Q: The target is the DUF4240 domain-containing protein from Puia dinghuensis: MTHSMTNEKNSFEPMDEEKYWQIIDQSLKEGPYQSYQEQYLIHKLRKLSIVEIVKFELRTDELMHNSRTNQLWCAASLLNDGCSDDAFDYFRYWLISRGNKVYHDALKNPDSLIEEIIPNKQYYRFETFGYMAYKVFTEKTGGNLCDYIQDDRKHNKRTNIVFTWSYEEPETMRAICPNLFYELWRR

The starting nanobody, numbered sequentially like the target, is: QVQLVESGGGSVQAGGSLRLSCAASGQISSLFAVGWFRQAPGKEREGVAALFRVLGFLYYADSVKGRFTVSLDNAKNTVYLQMNSLKPEDTALYYCAALEDDSLSWQNPDDLDYWGQGTQVTVSA

Predicted structure:
Amino acid sequence: MTHSMTNEKNSFEPMDEEKYWQIIDQSLKEGPYQSYQEQYLIHKLRKLSIVEIVKFELRTDELMHNSRTNQLWCAASLLNDGCSDDAFDYFRYWLISRGNKVYHDALKNPDSLIEEIIPNKQYYRFETFGYMAYKVFTEKTGGNLCDYIQDDRKHNKRTNIVFTWSYEEPETMRAICPNLFYELWRR
Amino acid sequence: QVQLVESGGGSVQAGGSLRLSCAASGQISSLFAVGWFRQAPGKEREGVAALFRVLGFLYYADSVKGRFTVSLDNAKNTVYLQMNSLKPEDTALYYCAALEDDSLSWQNPDDLDYWGQGTQVTVSA
């Protein structure tokens, strides 16, 4: 009886971070709407090999993991007037989509996102960013990237976040993000 | 070049099983993906199952999930398709196919580098 080669998944490294950010930073030039940026990124992903698409998603997952922090959740809650677990995922996809500098500045100090406030913008989130690699992977293979990636994600367990802020104690949020708080807080 | 030769087709009644074999003239281990397509009379050729060797990933069409299993024997340079709980809708000419270049699409038959001649599977009610 033969052994299935497919029971031993290959472990790929995430895409080179400089290459990843070059793709994201270029996509920001596609005009004012997330739909234009999304169309550019899907088009770019279609030109990558199947292995490169997997590596792109692995890099996205790592950036999502690394941005899941107490302080960024505070900023997300100020920007979006509250922020559930799912909304925080979508916010972090938005954060990644802002490019290398914005992402890393916000990791160091989430109050830096004061510079990213857009007049009349209601929500800071980009849910469909998280679907792009899955869409293109299915186009090329017929399969679901989630089935491939799930076992890898078991090794990247989420840690519990210890919150030092709450919406019921506004001064705790102001301590983390004073400029966002001044601009956005609703009483 | 790689040649693919299918065998194991035949007639069975609904609920029965068949095992298809695809013997390769070259090393299957050098291919990115290898697997099976089928074509029923008057229909387009559709992907059934694939083994994406470099990814370590299996693909199955929704219509065959849980019933069909693709596997590889490297020593024999042979790909298998175990087909269980067969239905009349599974009646088709079954092809082995392979893809060398992972910049191309498995789901586009025109992108595939190698094809076998096909083996007939007939499932009677």
């Amino acid at each position: 009886m033969t052994h299935s080669m497919t029971n031993e998944k290959n472990s790929f490294e995430p895409m080179d971070e400089e290459k990843y950010w070059q793709i994201i930073d270029q996509s920001l030039k596609e005009g004012p709407y997330q739909s234009y940026q999304e169309q550019y990124l899907i088009h770019k992903l279609r030109k990558l090999s199947i292995v490169e698409i997997v590596k792109f998603e692995l890099r996205t997952d790592e950036l999502m993991h690394n941005s899941r922090t107490n302080q960024l959740w505070c900023a997300a809650s100020l920007l979006n007037d509250g922020c559930s677990d799912d909304a925080f995922d979508y916010f972090r996809y938005w954060l990644i989509s802002r490019g290398n500098k914005v992402y890393h500045d916000a990791l160091k100090n989430p109050d830096s996102l004061i510079e990213e406030i857009i007049p009349n913008k209601q929500y800071y989130r980009f849910e469909t960013f998280g679907y792009m690699a899955y869409k293109v992977f299915t186009e090329k293979t017929g399969g679901n990237l989630c089935d491939y990636i799930q076992d890898d994600r078991k090794h990247n367990k989420r840690t519990n976040i210890v919150f030092t802020w709450s919406y019921e104690e506004p001064e705790t949020m102001r301590a983390i993000c004073p400029n966002l708080f001044y601009e956005l807080w609703r009483r | 070049q790689v040649q693919l030769v299918e065998s194991g087709g035949g007639s069975v009644q609904a609920g029965g099983s068949l095992r298809l074999s695809c013997a390769a003239s070259g090393q299957i281990s050098s291919l990115f993906a290898v697997g099976w397509f089928r074509q029923a009379p008057g229909k387009e050729r559709e992907g059934v199952a694939a083994l994406f060797r470099v990814l370590g990933f299996l693909y199955y069409a929704d219509s065959v999930k849980g019933r069909f299993t693709v596997s590889l024997d490297n020593a024999k340079n042979t790909v298998y398709l175990q087909m269980n709980s067969l239905k009349p809708e599974d009646t088709a000419l079954y092809y082995c196919a392979a893809l060398e270049d992972d910049s191309l699409s498995w789901q586009n038959p025109d992108d595939l580098d190698y094809w076998g001649q096909g083996t007939q599977v007939t499932v009677s009610a």

A: All structures and binding effects here are computed, and none has been tested experimentally.

Q: The first mutant swaps nanobody F to A at position 57 and D to V at 102. In CDR2, F57 rests against target F137, G143 and Y148; in CDR3, D102 hydrogen-bonds to target S49, I50 and V51. Is this bad news for binding?

A: Yes, predicted binding suffers, and no reliable pose emerges. Losing either the ring or the carboxylate could be responsible.

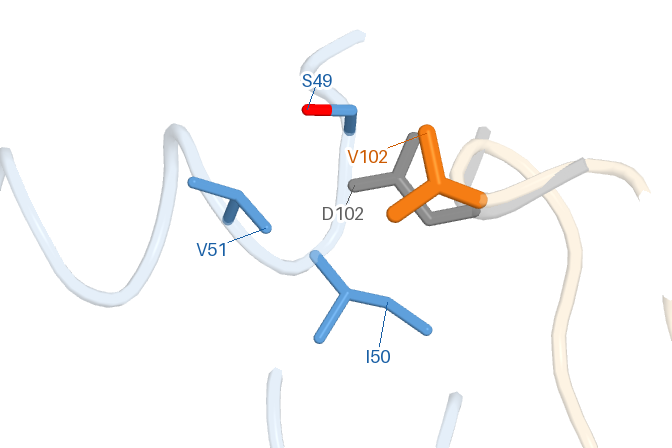
D to V at 102, overlaid on the earlier pose, with the old side chain gray, the new orange, and target S49, I50 and V51 blue. Dashes in these pictures mark polar contacts in a single prediction; the text counts only contacts that most of the models share.

Q: Can F to H at position 57 alone, changing the ring beside target F137 and Y148, out-bind the baseline?

A: No, it is predicted to fall short, with its placement uncertain. Histidine is probably too polar for this aromatic patch.

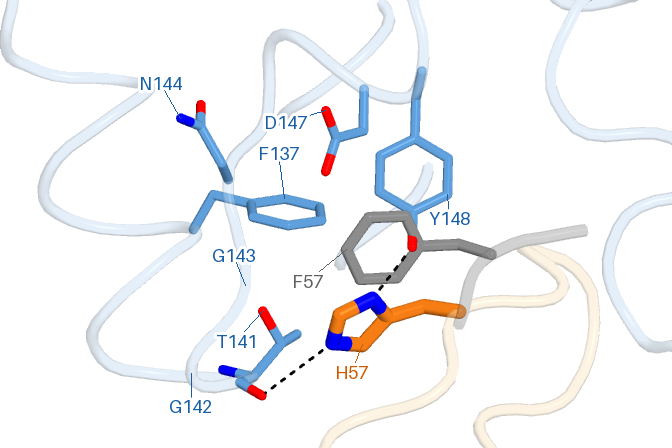
F to H at 57, near target F137, G143 and Y148.

Q: Categorise L to P at position 55 with G to R at 56. L55 contacts target F12, F137 and Y148, while G56 grazes target M5 and E8 through N10.

A: Affinity-reducing in the model, with no dependable pose. Proline may distort the loop, or the loop may need glycine's flexibility.

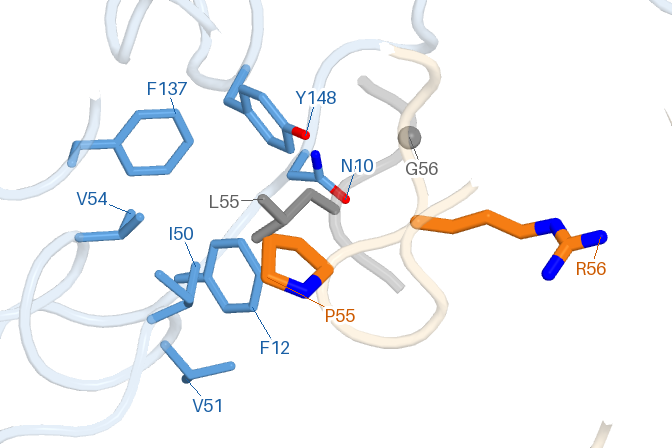
L to P at 55 and G to R at 56, near target N10, F12, F137 and Y148.

Q: Do L to W at position 104 and S to R at 105 hurt? L104 brushes target I50, and S105 hydrogen-bonds to the target backbone at E139 and K140.

A: Yes, modelled binding suffers. The new contacts are unresolved, though two bulkier residues might crowd CDR3.

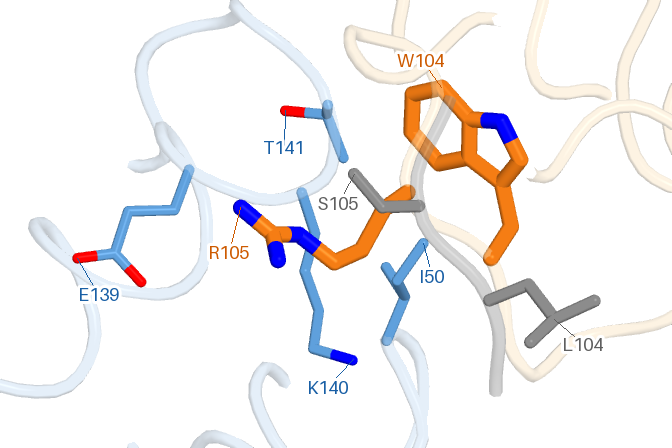
L to W at 104 and S to R at 105, overlaid on the earlier pose by target I50, E139 and K140.

Q: Take L to I at position 51, S to N at 103 and Q to M at 107. L51 skims target M5 and T6, S103 meets target S49 and K140, and Q107 lies along target E139 through G142. Can this beat the baseline?

A: Yes, it is predicted to, and it becomes the baseline. M107 keeps the packing and the backbone bond to target K140, but loses a hydrogen bond to target T141. I51 and N103 make only glancing contact, so the contacts leave the gain unexplained.

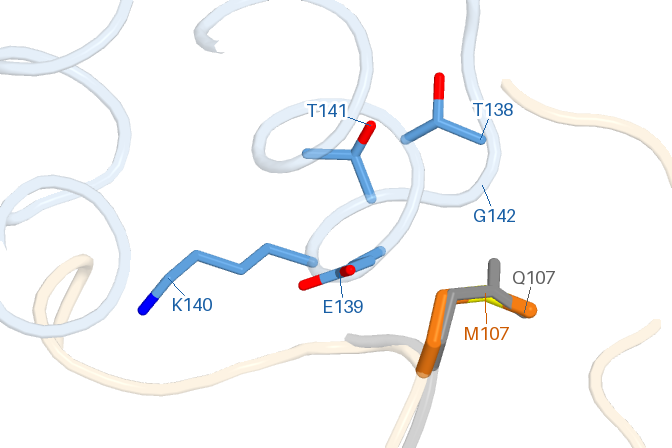
Q to M at 107, beside target E139 through G142.

Q: How would you class L to W at position 55 with L to M at 58? L55 contacts target F12 and F137 and shares a backbone bond with target N10; L58 just reaches target N7.

A: Strongly affinity-reducing, by prediction. No pose is trustworthy, but tryptophan may be too large for leucine's space.

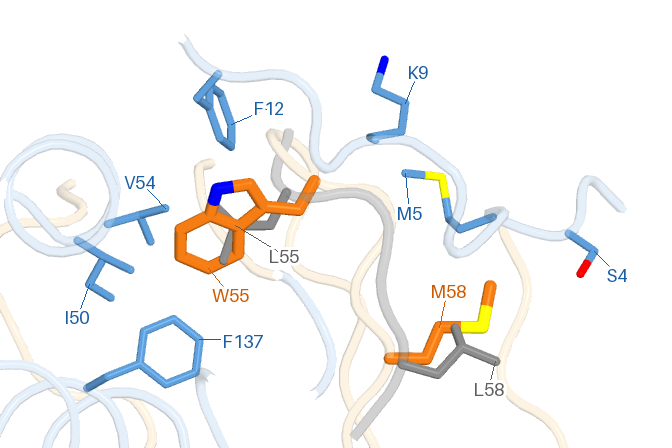
L to W at 55 and L to M at 58, near target M5, F12 and F137.

Q: Are V to N at position 54 and F to L at 57 bad news? Nanobody V54 touches target N10 and F12, and F57 now sits against target F137 and G143.

A: No, good news: predicted binding rises, and both carry forward. N54 bonds backbone to backbone with target N10, while L55 loses that bond. L57 meets target F137, D147 and Y148, R53 gains a salt bridge to target E8, and D102 gains packing against target I50. The loop may settle better, though neither swap can claim sole credit.

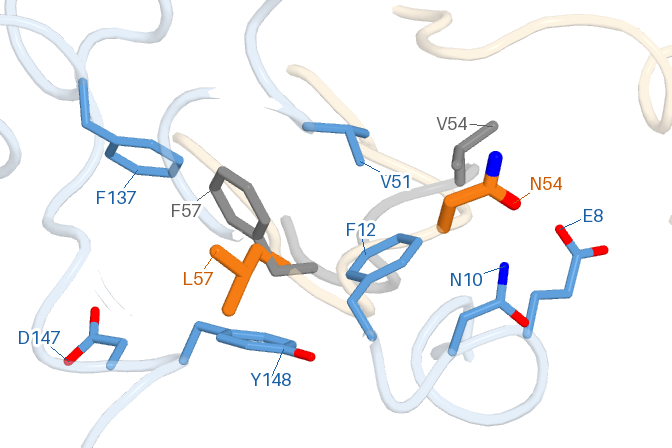
V to N at 54 and F to L at 57, near target N10, F137 and Y148.

Q: I51 has no consistent target contact. Can reverting it, I to L at position 51, out-bind the baseline?

A: No, it falls far short in the prediction and lacks a reliable pose. Contacts don't explain this; isoleucine's branching near the backbone may help shape CDR2.

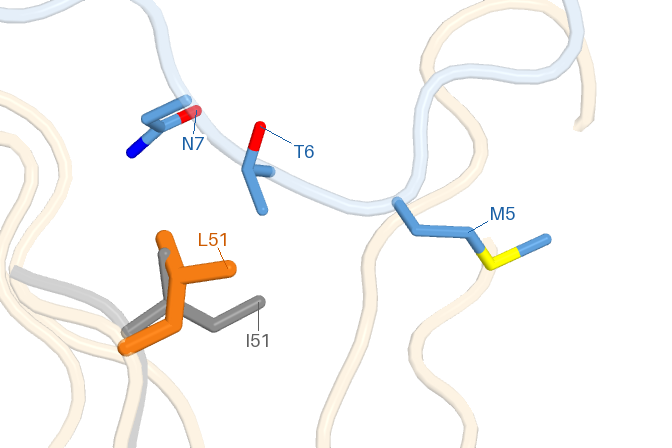
I to L at 51, near target M5, T6 and N7.

Q: Categorise L to Q at position 57, where leucine touches target F137, D147 and Y148.

A: Sharply affinity-reducing in the model, with the pose unresolved. As with histidine, a polar group seems ill-suited to covering those aromatic rings.

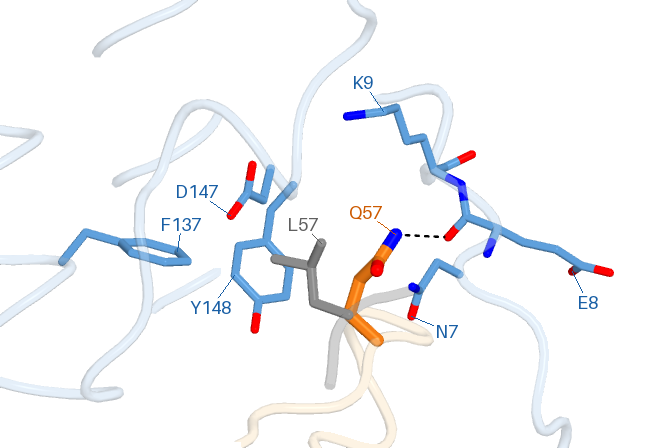
L to Q at 57, with target F137, D147 and Y148.

Q: Y59 leans on target G142. Frankly, is Y to T at position 59 bad for binding?

A: No, computed binding improves, making this the baseline. T59 contacts target G143, and N54 gains packing against target N10, though L57 loses its packing with target Y148 and D102 with target I50. A smaller residue may fit this glycine turn more easily.

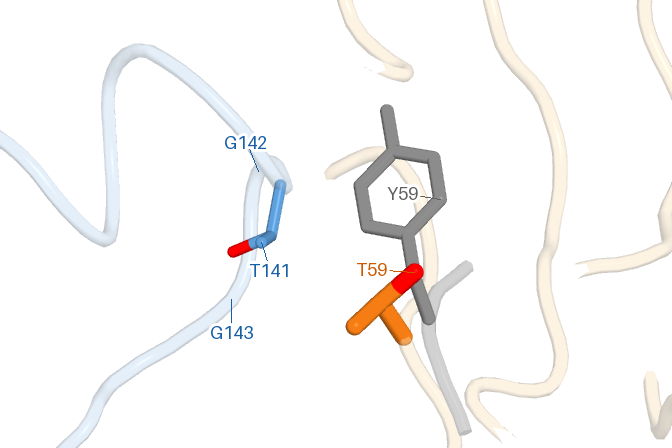
Y to T at 59, beside target T141, G142 and G143.

Q: Can L to I at position 55 with L to T at 58 do better than that? L55 nestles against target F12, F137 and Y148; L58 grazes target T6.

A: No, predicted binding is far weaker. I55 keeps those partners and adds target V51, and T58 hydrogen-bonds to target N7. However, N54 loses its hold on target N10, and nanobody F32 on target V51. The new contacts may come at the expense of more useful ones.

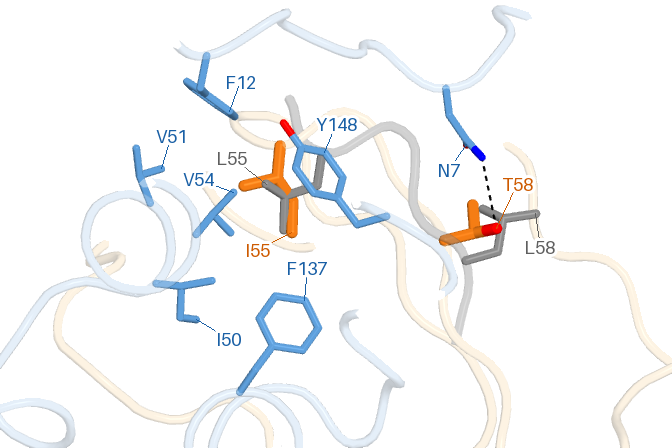
L to I at 55 and L to T at 58, near target N7, F12, V51 and F137.

Q: Classify D to W at position 102. The aspartate hydrogen-bonds to target S49 and the backbone of I50 and V51.

A: Heavily affinity-reducing, as modelled, with no credible pose. Aspartate probably caps the start of a target helix by accepting hydrogen bonds, which tryptophan's side chain cannot do.

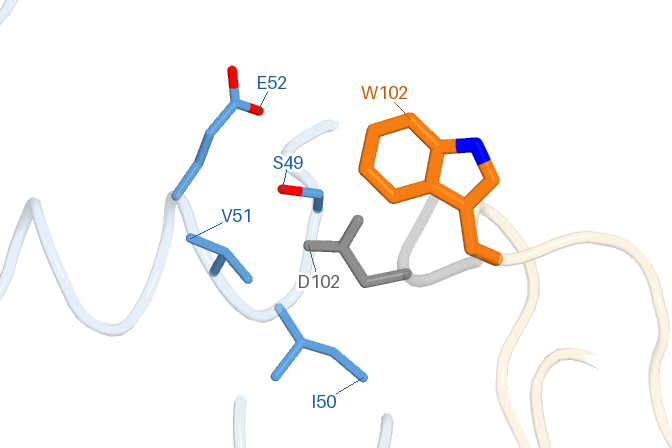
D to W at 102, by target S49 through E52.

Q: Is D to F at position 102, replacing that same partner of target S49 through V51, bad news?

A: Yes, predicted binding suffers badly, and the placement is uncertain. Despite the hydrophobic neighbours, this spot appears to need a small hydrogen-bond acceptor.

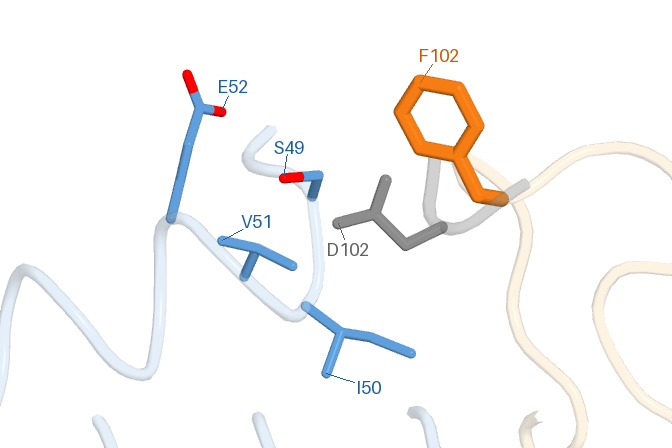
D to F at 102, by target S49 through E52.

Q: Consider L to Q at position 58, L to F at 104 and S to P at 105. The leucines brush target T6 and I50 respectively, and S105 hydrogen-bonds to target K140. Can this mutant out-bind the baseline?

A: No, it is expected to fall far short. The nanobody shifts, and Q58 gains a backbone bond to target Y148, but F104 finds no steady partner, P105 lacks serine's bond, and N54 loses target N10. Losing the serine hydroxyl may contribute.

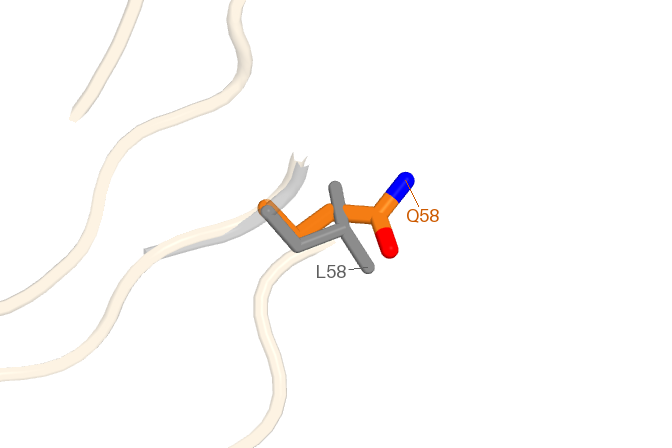
L to Q at 58, with the old binder overlaid on the new pose.

Q: Categorise R to Y at position 53 with M to Y at 107. R53 forms a salt bridge with target E8, and M107 lines target E139 through G142.

A: Strongly affinity-reducing by computation, without a settled pose. The lost charge pair or a rigid ring replacing flexible methionine could each matter.

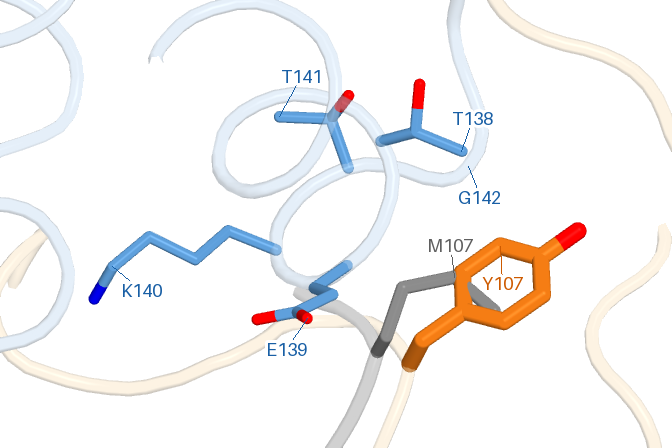
M to Y at 107, beside target E139 through G142.

Q: Do L to M at position 57 and L to R at 104 spell trouble? L57 contacts target F137, while L104 skims target I50.

A: No, predicted binding rises, and both join the baseline. M57 reaches target Y148 as well as F137, while R104 still only skims target I50. Methionine's reach plausibly helps, but its effect isn't isolated.

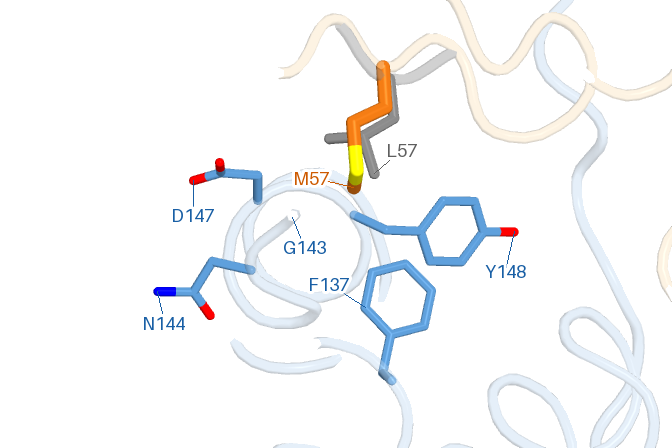
L to M at 57, near target F137 and Y148.

Q: Can R to I at position 53 with D to K at 102 beat the baseline? R53 pairs with target E8, and D102 bonds to target S49 through V51.

A: No, modelled binding falls short. The nanobody moves, leaving I53 in light contact with target M5 and K102 without a stable partner. Removing both polar anchors is the likely cause.

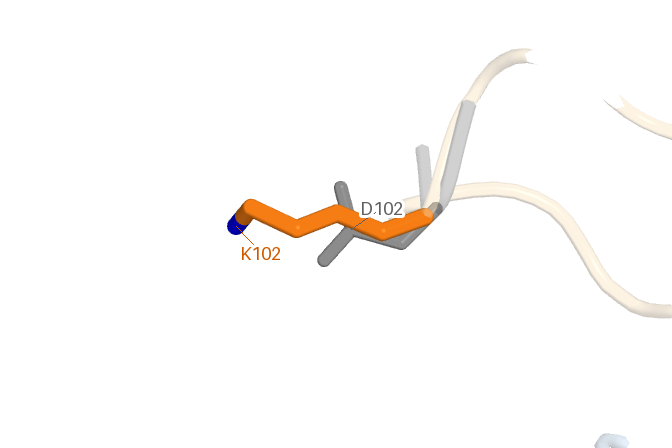
D to K at 102, with the old binder overlaid on the new pose.

Q: Classify W to T at position 106, whose backbone bonds to that of target K140.

A: Greatly affinity-reducing in the prediction, with no dependable pose. A backbone contact doesn't explain that; tryptophan may brace CDR3.

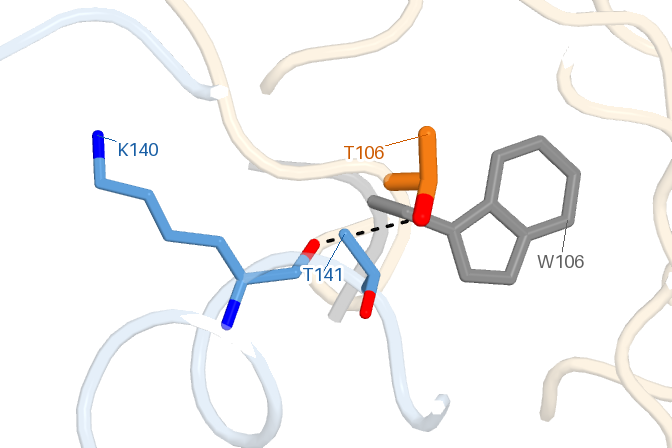
W to T at 106, beside target K140 and T141.

Q: Which design comes out best overall?

A: The one carrying I51, N54, M57, T59, N103, R104 and M107. It is predicted to bind far better than the start, with moderate confidence in its interface: QVQLVESGGGSVQAGGSLRLSCAASGQISSLFAVGWFRQAPGKEREGVAAIFRNLGMLTYADSVKGRFTVSLDNAKNTVYLQMNSLKPEDTALYYCAALEDDNRSWMNPDDLDYWGQGTQVTVSA

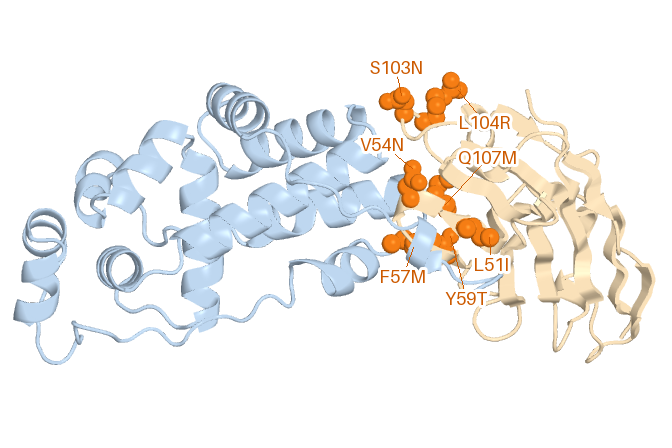
The final complex, with the target pale blue, the nanobody pale orange and changed side chains as orange spheres.

Q: What does this target want from a binder?

A: In CDR2, the predictions favor hydrophobic side chains against target F12, F137 and Y148: leucine at 55, and methionine or leucine at 57. Around them, they favor isoleucine at 51, a compact threonine at 59, a positive R53 facing target E8, and N54's backbone paired with target N10.

In CDR3, they favor aspartate at 102 against target S49 through V51, with S105, W106 and M107 hydrogen-bonding to the target backbone at K140. They argue against polar residues at 57, replacing D102, leucine at 51 and threonine at 106. Changes at 53, 55 and 105 also look risky, though each appears only alongside other swaps.